A proline at the start of a helix marks this binding site on a STAS/SEC14 domain-containing protein from Maricaulis, with a tryptophan-bearing loop and several aliphatic side chains nearby. The binder was a 92-residue miniprotein.

Target sequence: MSYRYTFDTGINAFRIRFEGRVDMEEILKSDREIIGEPQWADSRRILTHLDIDADLSALTLQKYLKVAMPYMDATRDIRGRGTREAWVIPARWNSPIIQVWEQLPHKDEHHAFAVFDTEPEALAWLLQSVVQAR

Starting binder: FDFDNPLISQEALIELFLRVVIKQAENYIAQYKKRHGKIISFDEVMDYLKSPKLKAGIANAFGITEDEYDYLVNRYADQIEAKVLEILKRFA

Structure prediction before any mutation:
């Protein structure tokens, strides 16, 4: 399992790509690195891609409740407000964990999460300004 | 159900499970119509919800056994069936 991320100055957002067997701990490790970057305070946006061979079977509701939720609580101050994370998952084919994440009740009023079939759809949502959203 | 998590009630967990099952059915109905140009039958949707692949995927995501999946789908069959029929009417 591995990931690579860069800051994309053209969209003022972090781009991250996971490959292999994706687990919650590595997702959160990558998140902790990104929100510690100098560019984070002025961006607060993450665009996430999966490699063609990525495997989501290690992700479960229990890992989300026991690992991700406490992590989000512990890092709220570092993360800040008005943050957005978009995942590009083509077709959403046979990924029940994605439906679990989408059907969960409101997670955090300061952090928005969404999943999209295509990058153009994800970017349109991710880069939506607060002024435009009014 | 082996869900001793203080962050979510058993009722909330069951509600989430049902929402996920119903959403998977809705996605399947939509994909079938897109692929075949016609609306899938109620019986075929219910067969899909009992399919080995979907069962294994949802059971894994929730951290439950496939027997527990079968128990929940049977226990809440009336609710699931009503929602599937409602969804099928919207695609008609």
């Amino acid at each position: 399992m591995s990931y690579r991320y860069t800051f994309d100055t053209g969209i003022n957002a972090f781009r991250i790509r996971f490959e292999g067997r994706v687990d919650m701990e590595e997702i959160l490790k990558s998140d902790r690195e990104i929100i510690g970057e100098p560019q984070w305070a002025d961006s607060r946006r993450i665009l996430t891609h999966l490699d063609i061979d990525a495997d989501l079977s290690a992700l479960t509701l229990q890992k989300y409740l026991k690992v991700a939720m406490p992590y989000m609580d512990a890092t709220r101050d570092i993360r800040g407000r008005g943050t957005r994370e978009a995942w590009v998952i083509p077709a959403r084919w046979n990924s029940p964990i994605i439906q679990v994440w989408e059907q969960l009740p409101h997670k955090d009023e300061h952090h928005a999460f969404a999943v999209f079939d295509t990058e153009p759809e994800a970017l349109a949502w991710l880069l939506q300004s607060v002024v435009q959203a009014r | 159900f082996d869900f001793d998590n203080p962050l979510i009630s058993q009722e909330a967990l069951i509600e989430l499970f049902l929402r996920v099952v119903i959403k998977q059915a809705e996605n399947y109905i939509a994909q079938y119509k897109k692929r075949h140009g016609k609306i899938i039958s109620f019986d075929e949707v219910m067969d899909y919800l009992k399919s080995p692949k979907l069962k294994a995927g949802i059971a894994n995501a929730f951290g439950i056994t496939e027997d527990e999946y079968d128990y929940l789908v049977n226990r809440y069959a009336d609710q699931i069936e009503a929602k599937v029929l409602e969804i099928l009417k919207r695609f008609a």

At the start, Leu16, Arg19 and Val20 on the binder's first helix lay against target Gln103 and its neighbours. Ile58, Asn60, Ala61 and Phe62 on its third helix met target Ser57, Leu61, Pro96, Ile97 and Val100. All structures here were computer models, and their effects on binding were predicted rather than measured. Every change was made in the binder, and each step was built on and compared with the best design so far.

## Step 1: position 16

Leu16→Phe gave a predicted loss in binding. On the first helix, the leucine had rested against target Leu61, Gln103 and Leu104. Phenylalanine kept these partners and also reached target Val100. Touching more of the target was therefore not enough, perhaps because a rigid ring fitted this space less comfortably.

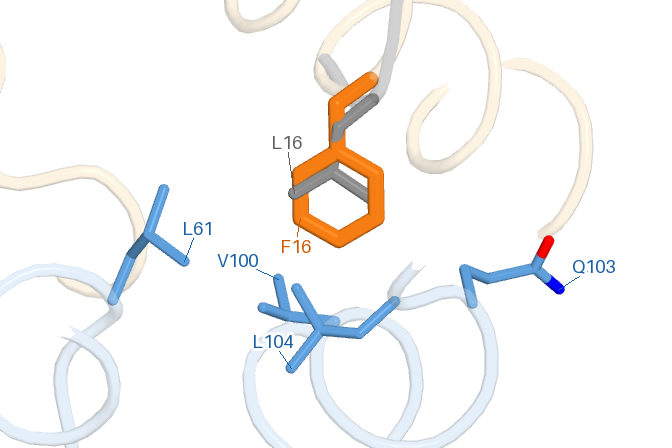
Leu16→Phe, with the old side chain in gray, the new one in orange, and target Leu61, Val100, Gln103 and Leu104 in blue. In every panel, a dashed line is a polar contact in that particular model; a bond that most other predictions lack is treated as absent in the text.

## Step 2: position 2

With Asp2→His, predicted binding was stronger, and the change was carried forward. Neither residue at this loop position held a steady contact with the target. A negative charge was removed, but the contacts do not explain the gain.

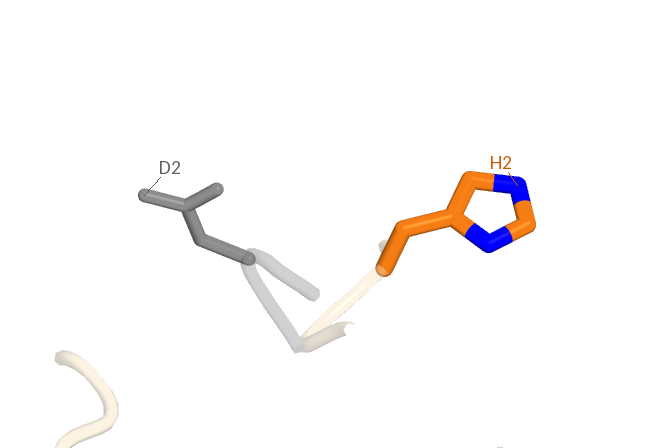
Asp2→His, with the old binder overlaid on the new pose and no target residue near enough to draw.

## Step 3: position 57

Gly57→Ile was expected to reduce affinity. The glycine, on the third helix, had only grazed target Pro96. Isoleucine pressed against that proline, while binder Ala61 lost touch with it and binder Asn27 lost its hydrogen bond to target Gln99. A side chain branching so close to the backbone may have disturbed the seating of the helix.

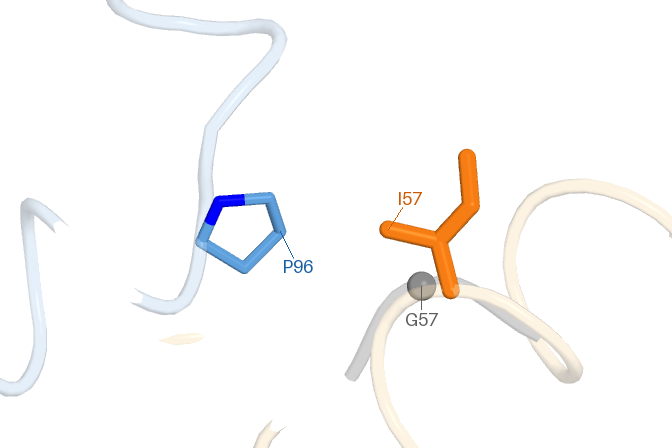
Gly57→Ile beside target Pro96.

## Step 4: positions 5, 7 and 16

Together, Asn5→Leu, Leu7→Trp and Leu16→Thr weakened predicted binding. In the binder's opening loop, position 5 traded a hydrogen bond to target Gln62 for packing against target Leu65, and the tryptophan kept Leu65 while adding target Met69. The shorter Thr16 no longer reached target Leu61. The binder also shifted, and its Asn27 lost the bond to target Gln99. The new nonpolar contacts apparently did not compensate, though no single change can be blamed.

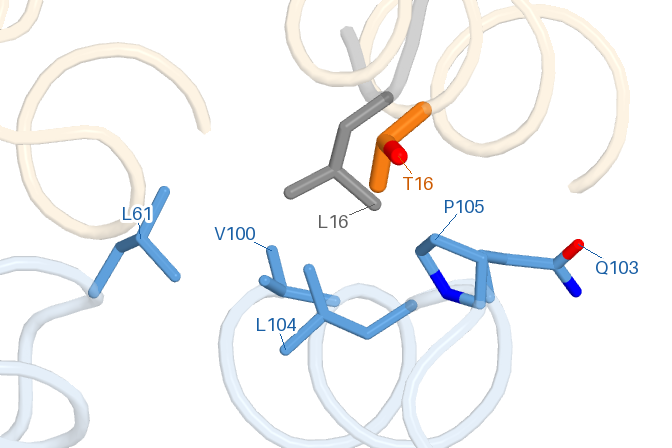
Leu16→Thr among target Leu61, Val100, Gln103, Leu104 and Pro105.

## Step 5: positions 16, 23 and 57

Leu16→Asn, Lys23→Leu and Gly57→Thr brought a large predicted loss. The binder could no longer be placed reliably, so its new contacts are unknown. Previously, Lys23 on the first helix had leaned on target Gln103. Plausible costs include a polar amide where Leu16 had met target leucines, and another beta-branched residue at position 57.

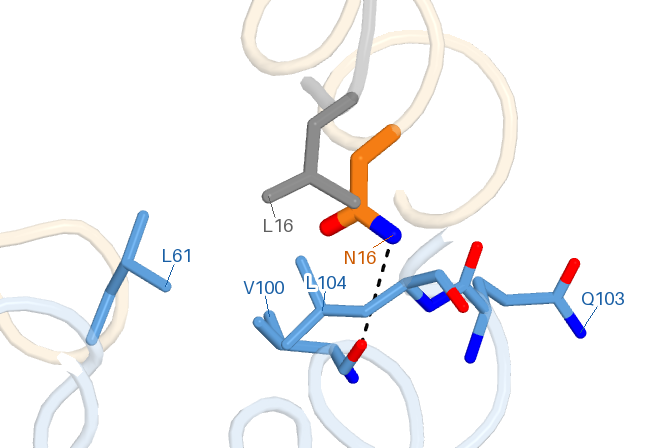
Leu16→Asn with target Leu61, Val100, Gln103 and Leu104.

## Step 6: position 62

After Phe62→Tyr, predicted binding was weaker. Both rings reached from the third helix to target Leu61 and Val100. The variant even added contacts elsewhere, including a hydrogen bond from binder Arg19 to the backbone of target Gln103. Tyrosine differs only by a hydroxyl, so the likely cost was placing that polar group against nonpolar side chains, which cannot replace its hydrogen bonds to water.

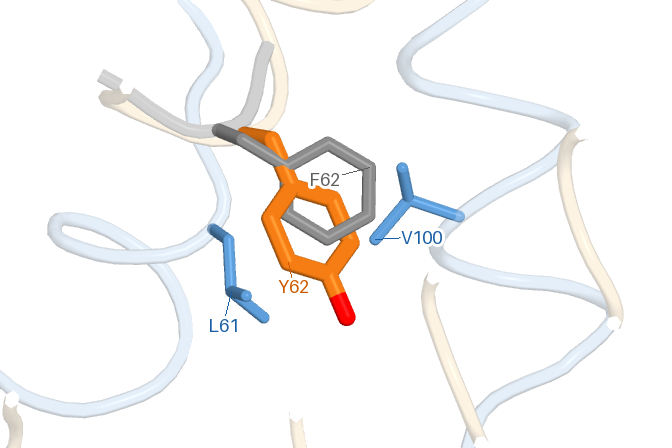
Phe62→Tyr against target Leu61 and Val100.

## Step 7: positions 16, 60 and 61

The combination of Leu16→Asn, Asn60→Glu and Ala61→Ile was expected to reduce affinity sharply, and it yielded no dependable model of the complex. Binder Asn60 had hydrogen-bonded to the backbone of target Ser57, and binder Ala61 had formed a backbone-to-backbone hydrogen bond with target Leu61. Such a close approach may leave little room for charge or bulk, although losing Leu16 could also account for the result.

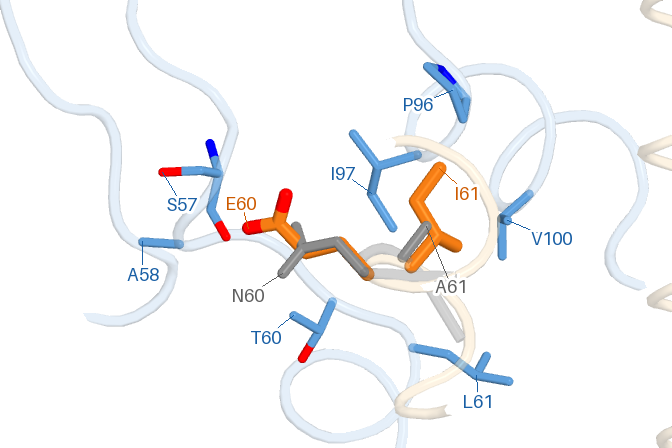
Ala61→Ile and Asn60→Glu, overlaid on the earlier design's pose, near target Ser57, Leu61, Pro96 and Ile97.

## Step 8: position 27

Asn27→Tyr left predicted binding about the same and was not kept. On the first helix, asparagine had touched target Trp93 and hydrogen-bonded to target Gln99. Tyrosine lay against both, and also against target Arg92, which became its hydrogen-bond partner. This looks like an even exchange.

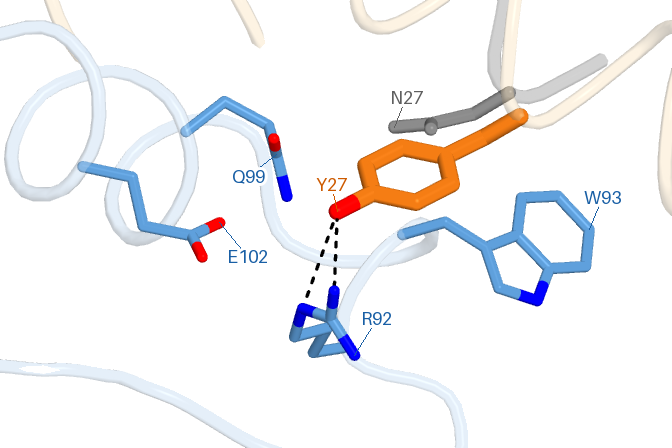
Asn27→Tyr with target Arg92, Trp93, Gln99 and Glu102.

## Step 9: positions 19, 57 and 61

Arg19→Leu, Gly57→Leu and Ala61→Gln made predicted binding far weaker. Position 19 stayed on target Gln103, binder Leu57 met target Asn94 and Pro96, and the glutamine added hydrogen bonds to the target backbone at Leu56, Leu59 and Ile97. On the first helix, however, Leu16 lost target Leu61, and Val20 left target Gln99 and Gln103 for Pro96. Extra bulk on one helix may have unseated the other, which is why new bonds should be judged alongside the whole interface.

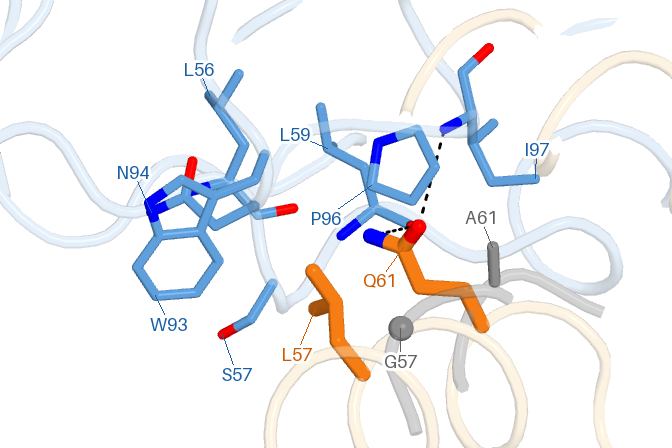
Ala61→Gln and Gly57→Leu near target Leu56, Leu59, Asn94, Pro96 and Ile97.

## Step 10: positions 19, 58 and 61

For Arg19→Lys, Ile58→Tyr and Ala61→Leu, the result was a predicted loss. Lysine still met target Gln103, and tyrosine still met target Pro96. The new leucine preserved alanine's contacts and added target Thr60 and Val100. Crowding by the larger residues is possible, but the contacts show no clear cause.

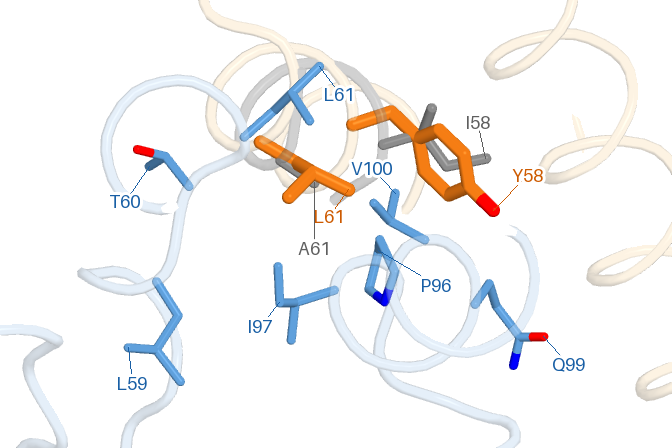
Ala61→Leu and Ile58→Tyr facing target Thr60, Leu61, Pro96, Ile97 and Val100.

## Step 11: position 57

Gly57→Glu made no appreciable difference to predicted binding, so glycine stayed. Like isoleucine in step 3, glutamate lay against target Pro96, and the bond from binder Asn27 to target Gln99 disappeared. That bond alone therefore seems an unlikely explanation for the earlier loss. Here binder Ala61 kept its contact with the proline, suggesting that a flexible side chain was easier to accommodate.

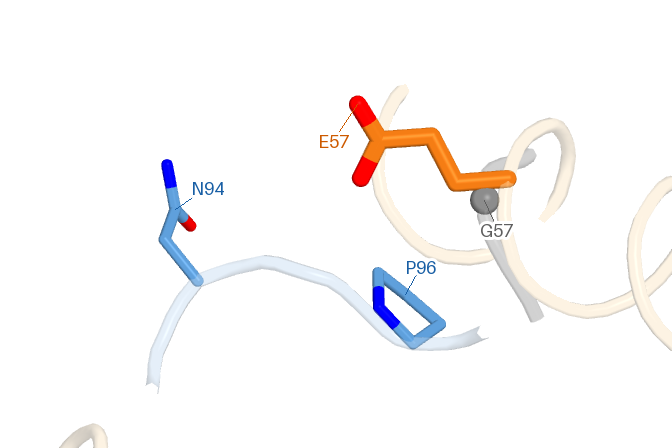
Gly57→Glu beside target Asn94 and Pro96.

## Step 12: positions 3, 34 and 39

Phe3→Tyr, Lys34→Glu and Ile39→Val were expected to enhance affinity, and all three entered the best design so far. In the opening loop, Phe3 had lacked a steady partner, whereas tyrosine hydrogen-bonded to target Gln62. Position 34 on the first helix and position 39 in a loop made no lasting target contact before or after, and binder Asn27 lost its bond to target Gln99. The tyrosine's bond is the most visible explanation, but that change was never tested alone.

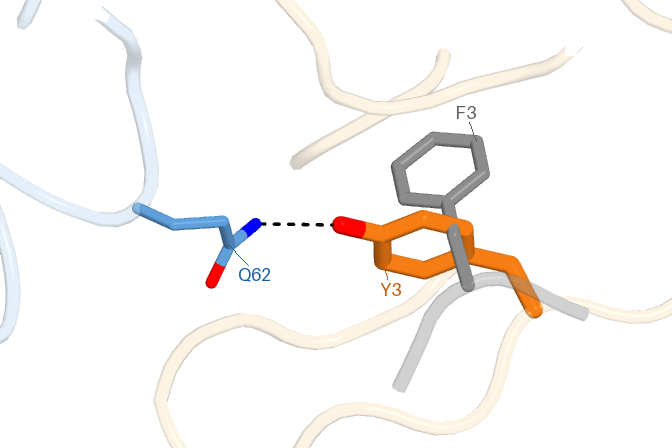
Phe3→Tyr with target Gln62.

## Step 13: positions 20, 31 and 61

Val20→Ser, Gln31→Leu and Ala61→Tyr produced a predicted loss. Valine had nestled against target Gln99, Val100 and Gln103, while serine only skimmed target Pro96 and Val100. Further along the first helix, Leu31 just brushed target Arg92. The tyrosine kept the backbone hydrogen bond and spread onto target Leu59, Thr60 and Val100, but both it and binder Ile58 lost target Pro96, and binder Leu16 lost target Leu61. Too little side chain at position 20 and too much at 61 may both have contributed.

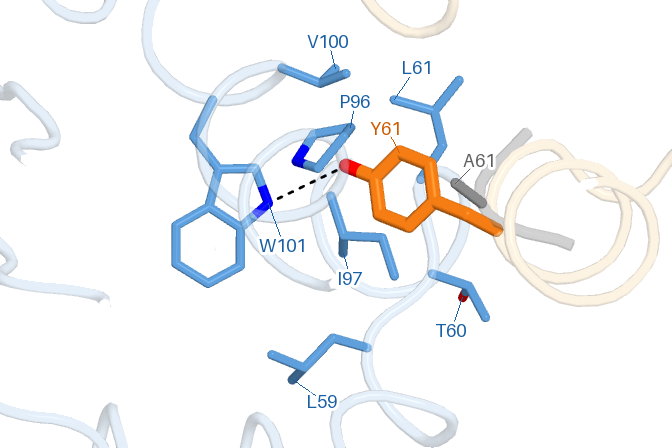
Ala61→Tyr among target Leu59, Thr60, Leu61, Pro96, Ile97 and Val100.

## Step 14: position 20

Val20→Leu led to a large predicted loss, with no trustworthy placement of the binder. Leucine is just one carbon larger and similarly hydrophobic. The space that valine occupied against target Gln99, Val100 and Gln103 was probably too tight for it, so a chemically conservative change could still be a serious change of shape.

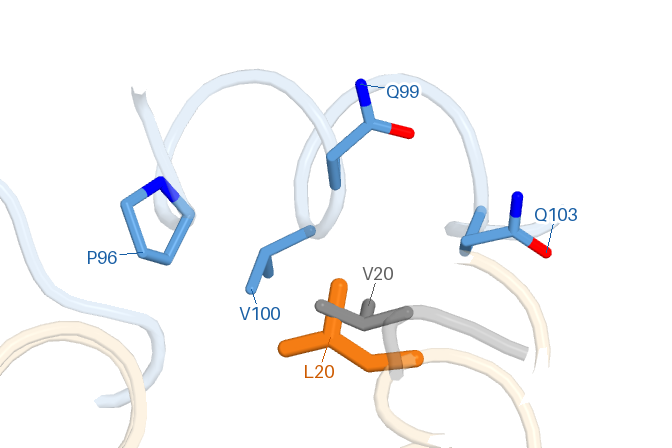
Val20→Leu with target Pro96, Gln99, Val100 and Gln103.

## Step 15: position 24

Gln24→Met gave a predicted gain and was carried forward. From the first helix, glutamine had touched only target Gln99. Methionine kept that contact and extended across target Asn94, Ser95 and Pro96, while binder Asn27 gained a hydrogen bond to the backbone of target Trp93. A flexible, largely nonpolar chain seems well suited to following the surface where this loop turns into a helix.

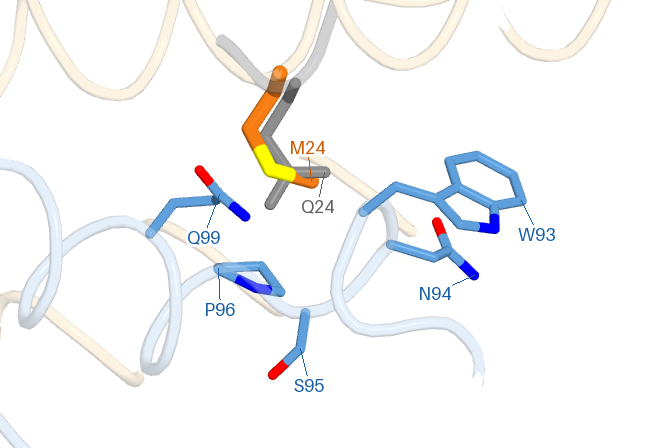
Gln24→Met alongside target Trp93, Asn94, Ser95, Pro96 and Gln99.

## Step 16: positions 16, 23 and 61

With Leu16→Asn, Lys23→His and Ala61→His, predicted binding was much weaker, and the arrangement of the complex became uncertain. Binder Lys23 had made only glancing contact with target Gln99 and Gln103, so the more closely packed positions 16 and 61 are likelier causes. Asn16 had also featured in the large losses of steps 5 and 7, but always with other changes.

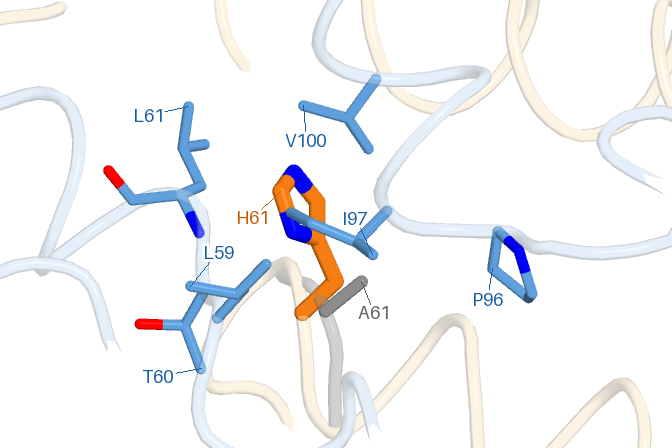
Ala61→His, overlaid on the earlier design's pose, near target Thr60, Leu61, Pro96 and Ile97.

## Step 17: position 35

Arg35→Asn was neutral for predicted binding and was not adopted. Neither side chain at this first-helix position engaged the target steadily, which fits the lack of effect.

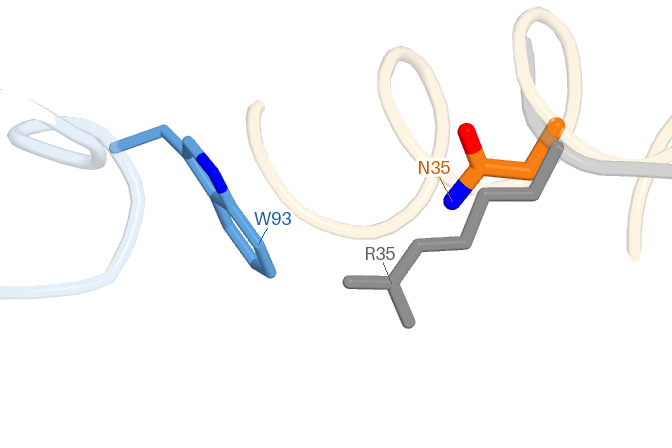
Arg35→Asn with target Trp93.

## The final design and the target's preferences

The best design overall came from step 15 and carried Asp2→His, Phe3→Tyr, Gln24→Met, Lys34→Glu and Ile39→Val. Its interface was modelled with confidence, and its predicted binding was far stronger than that of the starting design.

Final binder: FHYDNPLISQEALIELFLRVVIKMAENYIAQYKERHGKVISFDEVMDYLKSPKLKAGIANAFGITEDEYDYLVNRYADQIEAKVLEILKRFA

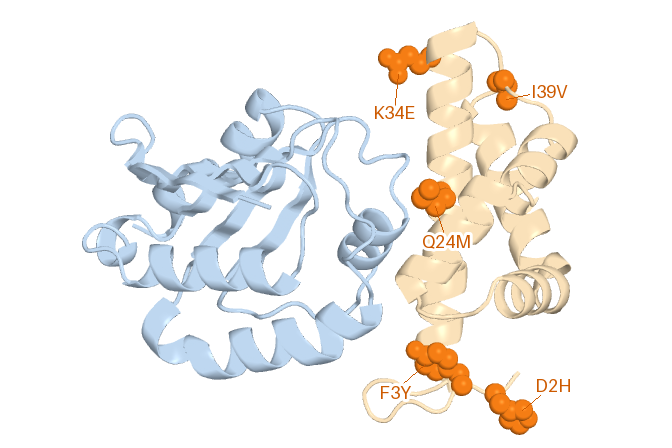
The whole final complex, with the target in pale blue, the binder in pale orange and the side chains that differ from the start as orange spheres.

The predictions favor a nonpolar core of closely matched shape. On the binder's first helix, that means leucine at 16 against target Leu61 and Leu104, and a compact valine at 20 against target Val100. On the third helix, it means isoleucine at 58 on target Pro96, phenylalanine at 62 on target Leu61 and Val100, and a small alanine at 61, where the two backbones hydrogen-bond.

Around this core, the models favor a flexible methionine at binder position 24, lying along target Asn94 to Pro96. The preferred design also covered target Leu65 with Leu7 and Ile8, and offered polar partners at the rim: Tyr3 and Asn5 for target Gln62, Asn27 for the backbone of target Trp93, and Asn60 for that of target Ser57.

Single changes argue against phenylalanine at binder position 16, leucine at 20, isoleucine at 57 and tyrosine at 62. Combined changes suggest, less firmly, avoiding polar residues at 16 and 20 and bulky ones at 61, even when they add contacts.